Interviewer: The target is Rof, a transcriptional antiterminator from Campylobacterales, possibly just one domain of it. Its sequence is: MDKKYTPVPCAFYDEFEVAAVKGQICEIVYLENDVEKIIKSKIINLQTKDKEEFVILENNQKIRLDFIQLFNGESPKNKKYC

The binder is an antibody Fv, which starts as: VH: QVQLQESGPGLVKPSETLSLTCTVSGFLVSAFGWHWVRQAPGKGLEWLGVILKGGVTAYNTPFTSRLTISVDTSKNQFSLKLSSVTAADTAVYYCARNYRFVMDHWGQGTLVTVSS VL: EIVLTQSPDFQSVTPKEKVTITCRASQSVWQSLHWYQQKPDQSPKLLIKHASDLESGIPSRFSGSGSGTDFTLTINSLEAEDAATYYCQQNNNLPYTFGQGTKLEIK

Here is the predicted structure of the unmutated complex.
Amino acid sequence: MDKKYTPVPCAFYDEFEVAAVKGQICEIVYLENDVEKIIKSKIINLQTKDKEEFVILENNQKIRLDFIQLFNGESPKNKKYC
Amino acid sequence: QVQLQESGPGLVKPSETLSLTCTVSGFLVSAFGWHWVRQAPGKGLEWLGVILKGGVTAYNTPFTSRLTISVDTSKNQFSLKLSSVTAADTAVYYCARNYRFVMDHWGQGTLVTVSS
Amino acid sequence: EIVLTQSPDFQSVTPKEKVTITCRASQSVWQSLHWYQQKPDQSPKLLIKHASDLESGIPSRFSGSGSGTDFTLTINSLEAEDAATYYCQQNNNLPYTFGQGTKLEIK
Repeated sequence: MDKKYTPVPCAFYDEFEVAAVKGQICEIVYLENDVEKIIKSKIINLQTKDKEEFVILENNQKIRLDFIQLFNGESPKNKKYC
Repeated sequence: QVQLQESGPGLVKPSETLSLTCTVSGFLVSAFGWHWVRQAPGKGLEWLGVILKGGVTAYNTPFTSRLTISVDTSKNQFSLKLSSVTAADTAVYYCARNYRFVMDHWGQGTLVTVSS
Repeated sequence: EIVLTQSPDFQSVTPKEKVTITCRASQSVWQSLHWYQQKPDQSPKLLIKHASDLESGIPSRFSGSGSGTDFTLTINSLEAEDAATYYCQQNNNLPYTFGQGTKLEIK
């Protein structure tokens, strides 16, 4: 199903940006075709395509930010204010 | 309104340290990342580095040993120190806000001349 | 390091003309390519982000296109106030880099 992209909280986005610059190994829990998946990887980049925002992992896998349920154990629902 | 303002000495002697401060109005300096960019007279833009939330920095390759970017949350400022300057470091220096990897707000720029 | 090469370096243009500026990256930057305008004695101003996304407050005569290595900035009907130097910039790879600039002057 095509889900319209909902921008994530800026504080959540900022964590991905920091992790990418640090070269940190991250644990990412995300939905893929409505199935929860877990991966441990460095984030090698963040990219925007057609107003949708993605993390790019070491294996070149792309995960749209709004499918990420937990990042290093933290929920986007606990991230708000810029 | 959002404003960034560079400040510091306009003249620095060779071998000394160039020190600049960017004063941020309209946001907390702790809420964003911050870039420094420079432009030598008559030349193009050169990215120097960025400091992200939590103090994480990345510097352009020629500057890794000479450049320090830091944040002072109590004064709502961030700063640049560039050590061991030469005439090649003469430029207009700009500070800029990092928002989702884009430099969306820029200061007015300040000219720094390196001369005996 | 990713080198961004702009073309042309300089262009003298007539008002109301369509102007095209190109930026070519030495390797793919995906859509992580942004355009800035710098008027004489002013700081740079963000025009277009992520190759094609017009920044808020920028006139609709500006547009951007491209992905990978080849990018274009277009001014569909040049206004006198558009006389400036235009820079592309990539943030796909550290260090971030700018193109050398394209200066537009009004005839």

Where does it sit?

Designer: It covers a helix from C10 to K22, a strand and turn from N45 to E53, and nearby loops. Binder residues carry H: or L: for the heavy or light chain, target residues have no prefix, and numbering is sequential along each chain. Every structure and every effect on binding that we discuss is predicted by computation, not measured.

Interviewer: Each round starts from the incumbent, the best design so far. What does H:R100E do?

Designer: The arginine forms a salt bridge with E53, lies against Y13 and hydrogen-bonds to the V8 backbone. The replacement is far inferior by the score. No reliable pose emerges, probably because glutamate cannot donate that hydrogen bond and brings a negative charge toward E53.

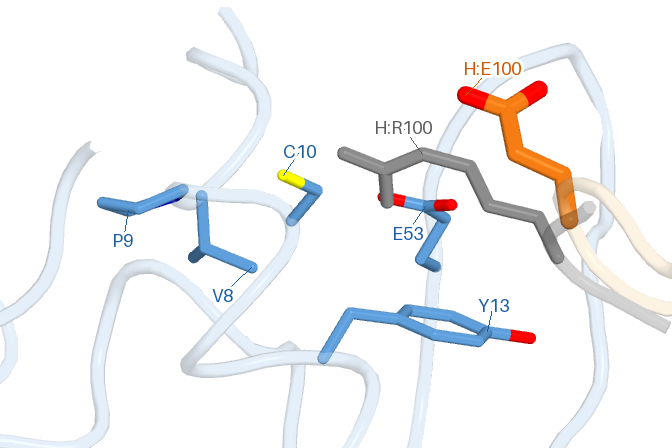
H:R100E laid onto the earlier pose, with the old side chain gray, the new one orange, and target V8, P9, C10, Y13 and E53 blue. Each close-up shows one of several predicted models, with close polar atoms joined by dashes; some don't hold up in repeat predictions, and the text doesn't count them.

Interviewer: And H:A58V?

Designer: The alanine only grazes V21. Valine is expected to hurt. The binder's placement becomes uncertain, perhaps because a branched side chain lacks room here.

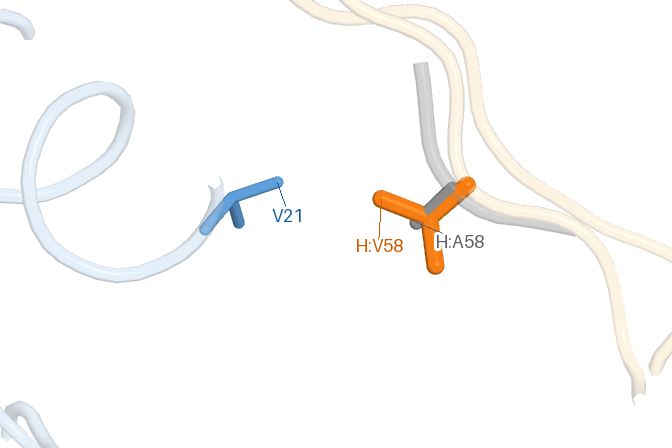
H:A58V beside target V21.

Interviewer: What about H:A31D?

Designer: This alanine just brushes D14. Aspartate comes out ahead in the prediction and joins the incumbent. It forms a salt bridge with K80, which seems to outweigh the loss of a hydrogen bond between L:N92 and Q47.

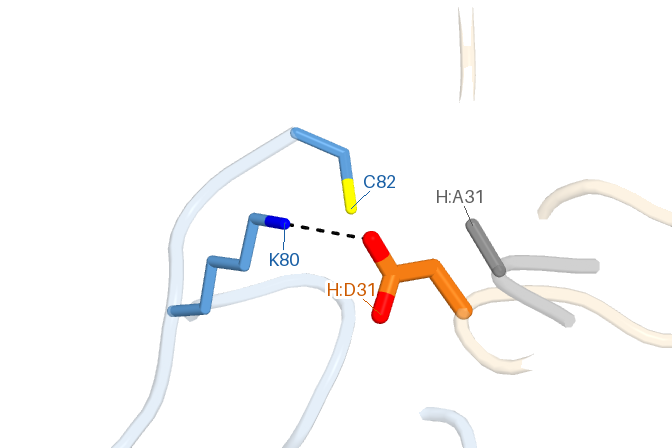
H:A31D with target K80 and C82.

Interviewer: How does L:N92D fare?

Designer: The asparagine hydrogen-bonds to N45 through both backbone and side chain. Aspartate is inferior by the score. Those bonds persist and L:W30 gains contact with K62, so the contacts don't explain the result.

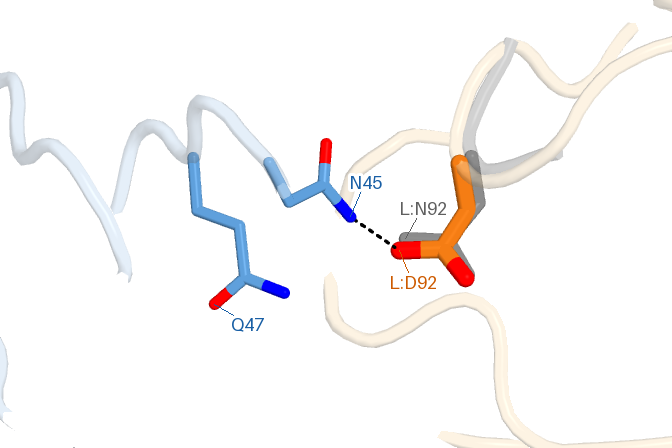
L:N92D with target N45 and Q47.

Interviewer: What happens with H:F32D + L:W30Y?

Designer: H:F32 rests against C82, and L:W30 against Q47. The pair comes out far behind in the prediction, with no dependable pose. Trading a hydrophobic ring for a charge could be costly, as could shrinking the tryptophan, but this round cannot separate them.

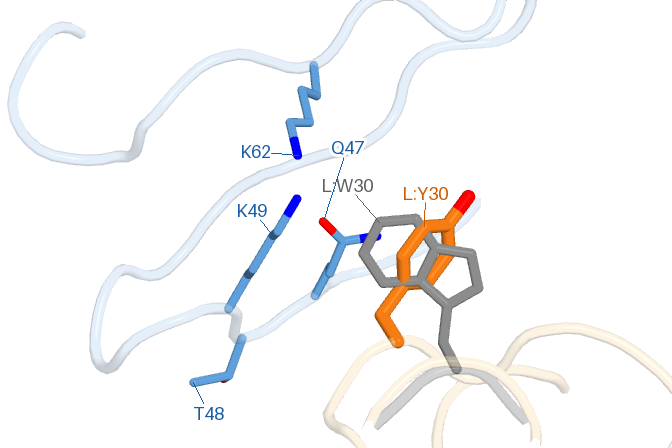
L:W30Y with target Q47, T48, K49 and K62.

Interviewer: And H:G54Y?

Designer: The glycine has no lasting contact with the target. Tyrosine is expected to help, and it is carried forward. It lies against E15 and V18 and hydrogen-bonds to E15. The gain likely comes from covering more of the helix with a ring that also carries a polar tip.

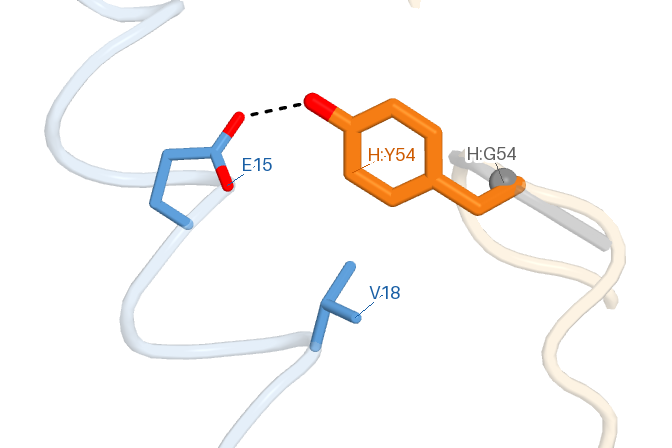
H:G54Y with target E15 and V18.

Interviewer: What about H:D31S + H:F101Y?

Designer: H:D31 pairs with K80, while H:F101 sits against E17 and L46. This variant is inferior to the incumbent by the score. Serine merely skims D14, tyrosine keeps the phenylalanine's partners, and L:D53 loses contact with K51. The missing salt bridge is a plausible cause, though the added hydroxyl may also matter.

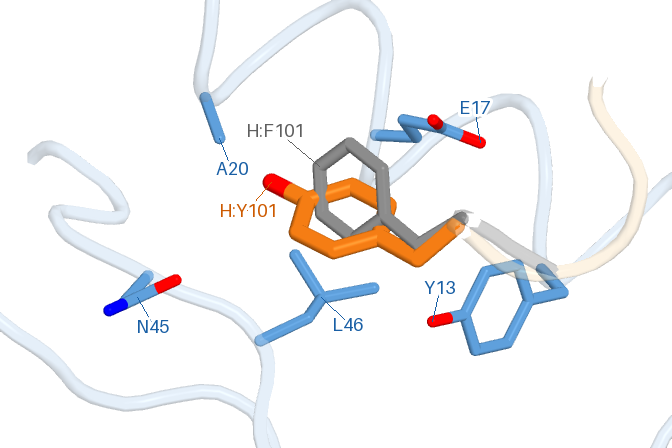
H:F101Y with target Y13, E17, A20, N45 and L46.

Interviewer: What does H:F101L do?

Designer: It removes that same ring from beside E17 and L46. Leucine is superior by the score, giving a new incumbent. It keeps both contacts and adds Y13, which suggests that a more flexible, non-aromatic side chain fits this spot better.

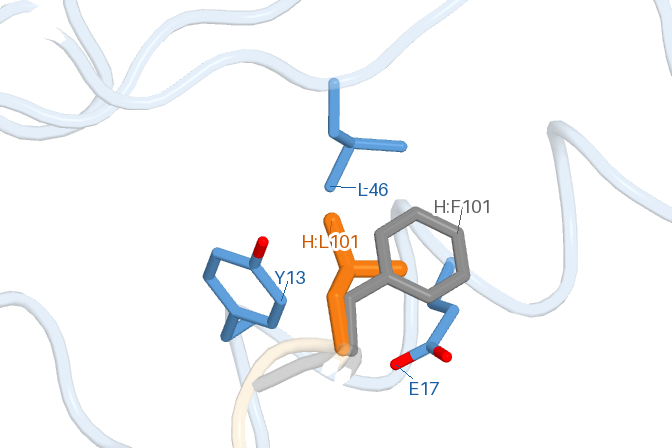
H:F101L with target Y13, E17 and L46.

Interviewer: And H:L52V?

Designer: The leucine spans E17, V18 and V21 on the helix. Shortening it is expected to hurt. Valine no longer reaches V21, and H:V56 loses V18, so the likely cost is thinner cover over this hydrophobic patch.

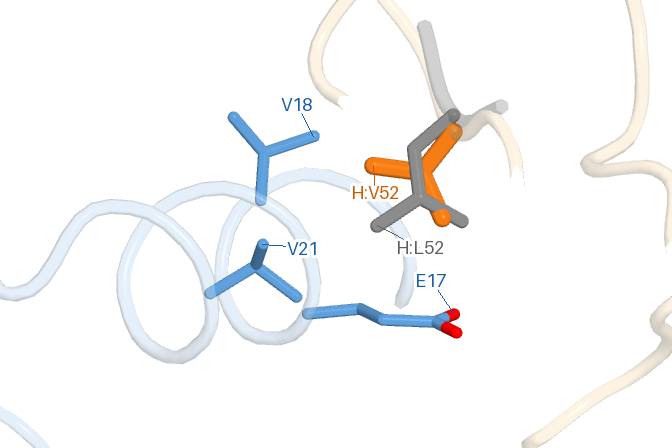
H:L52V with target E17, V18 and V21.

Interviewer: How does H:K53H + H:R100H fare?

Designer: H:K53 forms a salt bridge with D14, and H:R100 engages E53, Y13 and the V8 backbone. In the prediction, the pair comes out far behind. The pose changes, with H:H53 hydrogen-bonding to D14 and E17, and H:H100 to T48. Histidine is shorter and mostly uncharged, so losing both salt bridges is a likely reason, though each replacement's share is unknown.

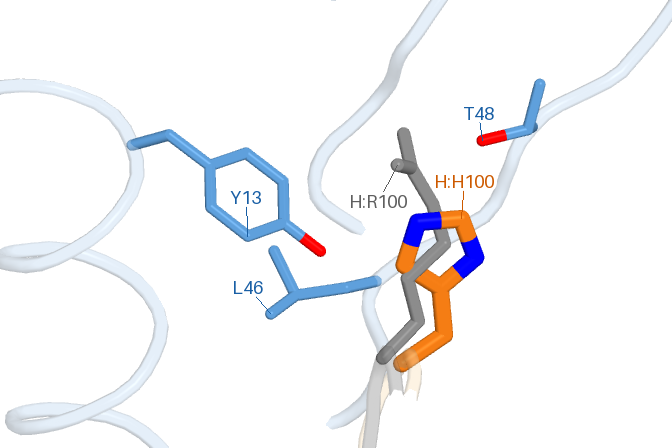
H:R100H with target Y13, L46 and T48, the old binder laid onto the new pose.

Interviewer: What about L:W30N + L:Q31E?

Designer: L:W30 leans on Q47, and L:Q31 on K49. The variant is about level by the score, so the incumbent stays. Asparagine hardly reaches Q47, glutamate stays against K49 without a salt bridge, and L:D53 loses K51. These contacts may contribute little, or the two effects may cancel.

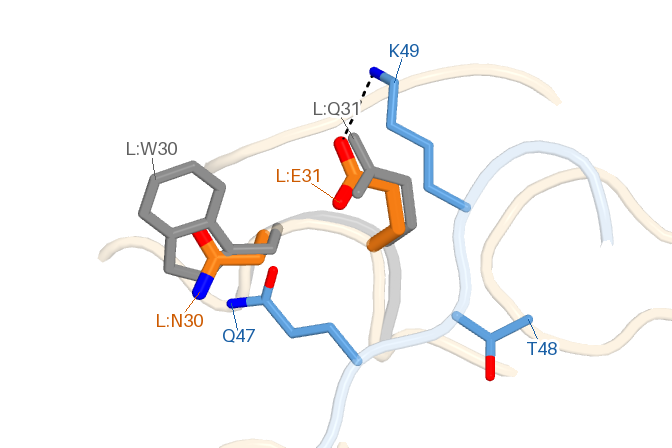
L:W30N + L:Q31E with target Q47, T48 and K49.

Interviewer: And L:W30E?

Designer: Again, the tryptophan's partner is Q47. The replacement is expected to make little difference and is not kept. Glutamate also lies against Q47, so this contact apparently needs no large ring.

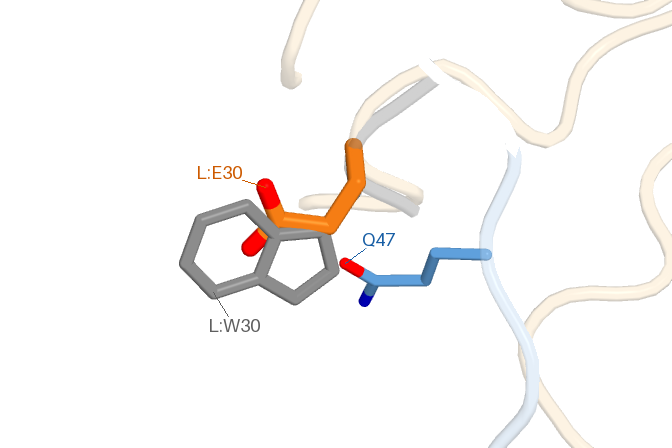
L:W30E beside target Q47.

Interviewer: What does L:S32Q do?

Designer: The serine makes only glancing contact with L46 and Q47. Glutamine comes out about even in the prediction, leaving the incumbent unchanged. It rests on Q47 and hydrogen-bonds to the T48 backbone, while L:Q31 gains a bond to the D50 backbone and L:N92 regains its bond to Q47. Perhaps these bonds only repay the cost of displacing water.

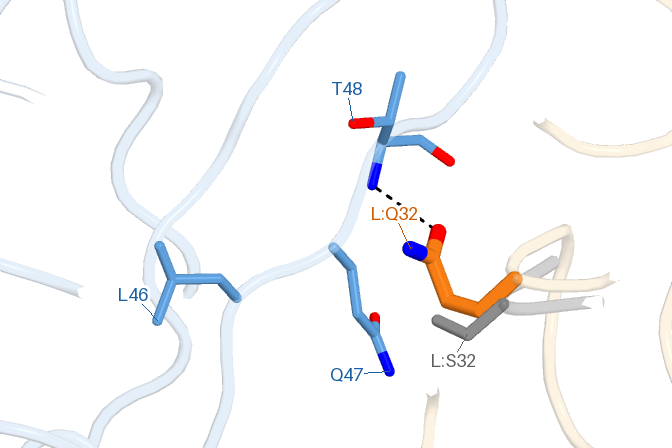
L:S32Q with target L46, Q47 and T48.

Interviewer: How about H:L28S + L:N93I?

Designer: Neither residue touches the target consistently. By the score the pair roughly ties with the incumbent, which stays. The new side chains find no steady partners either, presumably because both positions lie outside the interface.

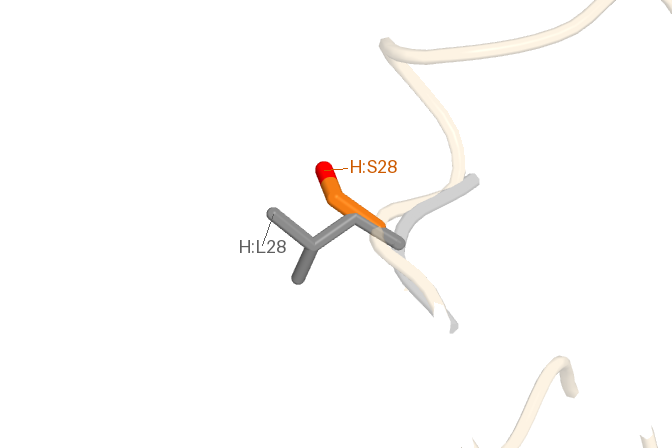
H:L28S, with no target residue near enough to draw.

Interviewer: And H:L101K + L:S32Q?

Designer: H:L101 contacts Y13, E17 and L46, while L:S32 grazes L46 and Q47. Together the replacements come out ahead in the prediction, and both are kept. Lysine still lies along Y13 and E17, and it hydrogen-bonds to N45 and the L46 backbone. The light chain gains the same contacts as with L:S32Q alone. Since that variant is about level, the gain points to the lysine, at least alongside the glutamine. Its carbon chain probably packs much as leucine does, while its amine reaches polar partners.

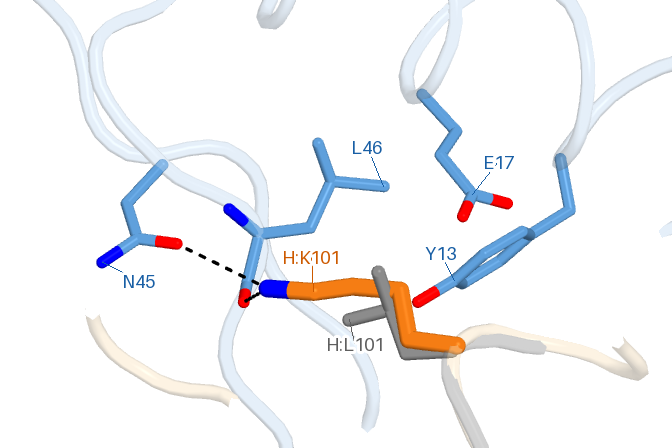
H:L101K with target Y13, E17, N45 and L46.

Interviewer: Which design is best overall?

Designer: The one carrying H:A31D + H:G54Y + H:F101K + L:S32Q. It is far superior to the start by the score, and its interface is predicted with confidence. Its sequence is: VH: QVQLQESGPGLVKPSETLSLTCTVSGFLVSDFGWHWVRQAPGKGLEWLGVILKYGVTAYNTPFTSRLTISVDTSKNQFSLKLSSVTAADTAVYYCARNYRKVMDHWGQGTLVTVSS VL: EIVLTQSPDFQSVTPKEKVTITCRASQSVWQQLHWYQQKPDQSPKLLIKHASDLESGIPSRFSGSGSGTDFTLTINSLEAEDAATYYCQQNNNLPYTFGQGTKLEIK

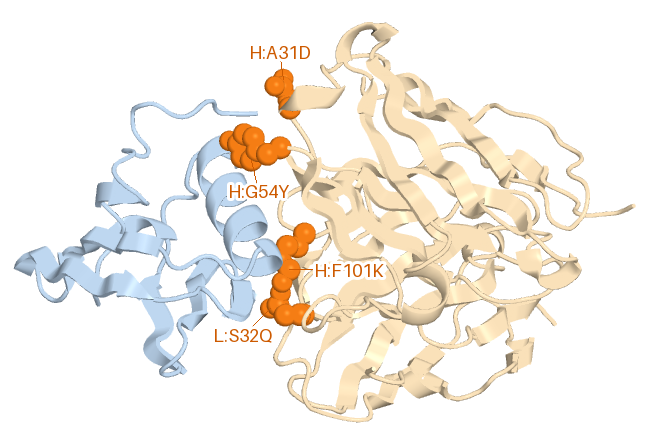
The whole final complex, with the target pale blue, the binder pale orange, and side chains that differ from the start as orange spheres.

Interviewer: So what does this target want from a binder?

Designer: The predictions favor matched charges on the heavy chain: H:R100 facing E53, H:D31 facing K80, and H:K53 facing D14, although that lysine is never varied alone. Over the helix they favor side chains large enough to cover V18 and V21, with H:L52 and H:Y54 alongside H:V56. At H:101 they prefer a flexible chain to a ring, with lysine best when accompanied by L:Q32. On the light chain, asparagine is preferred to aspartate at L:92, whereas L:30 is tolerant, and extra hydrogen bonds along the target's strand bring no clear gain by themselves.

They argue against reversing the charge of H:R100, putting histidines in place of both H:K53 and H:R100, shortening H:L52 or enlarging H:A58 to valine. Keeping H:F32 against C82 also looks prudent, though that evidence comes from a paired replacement.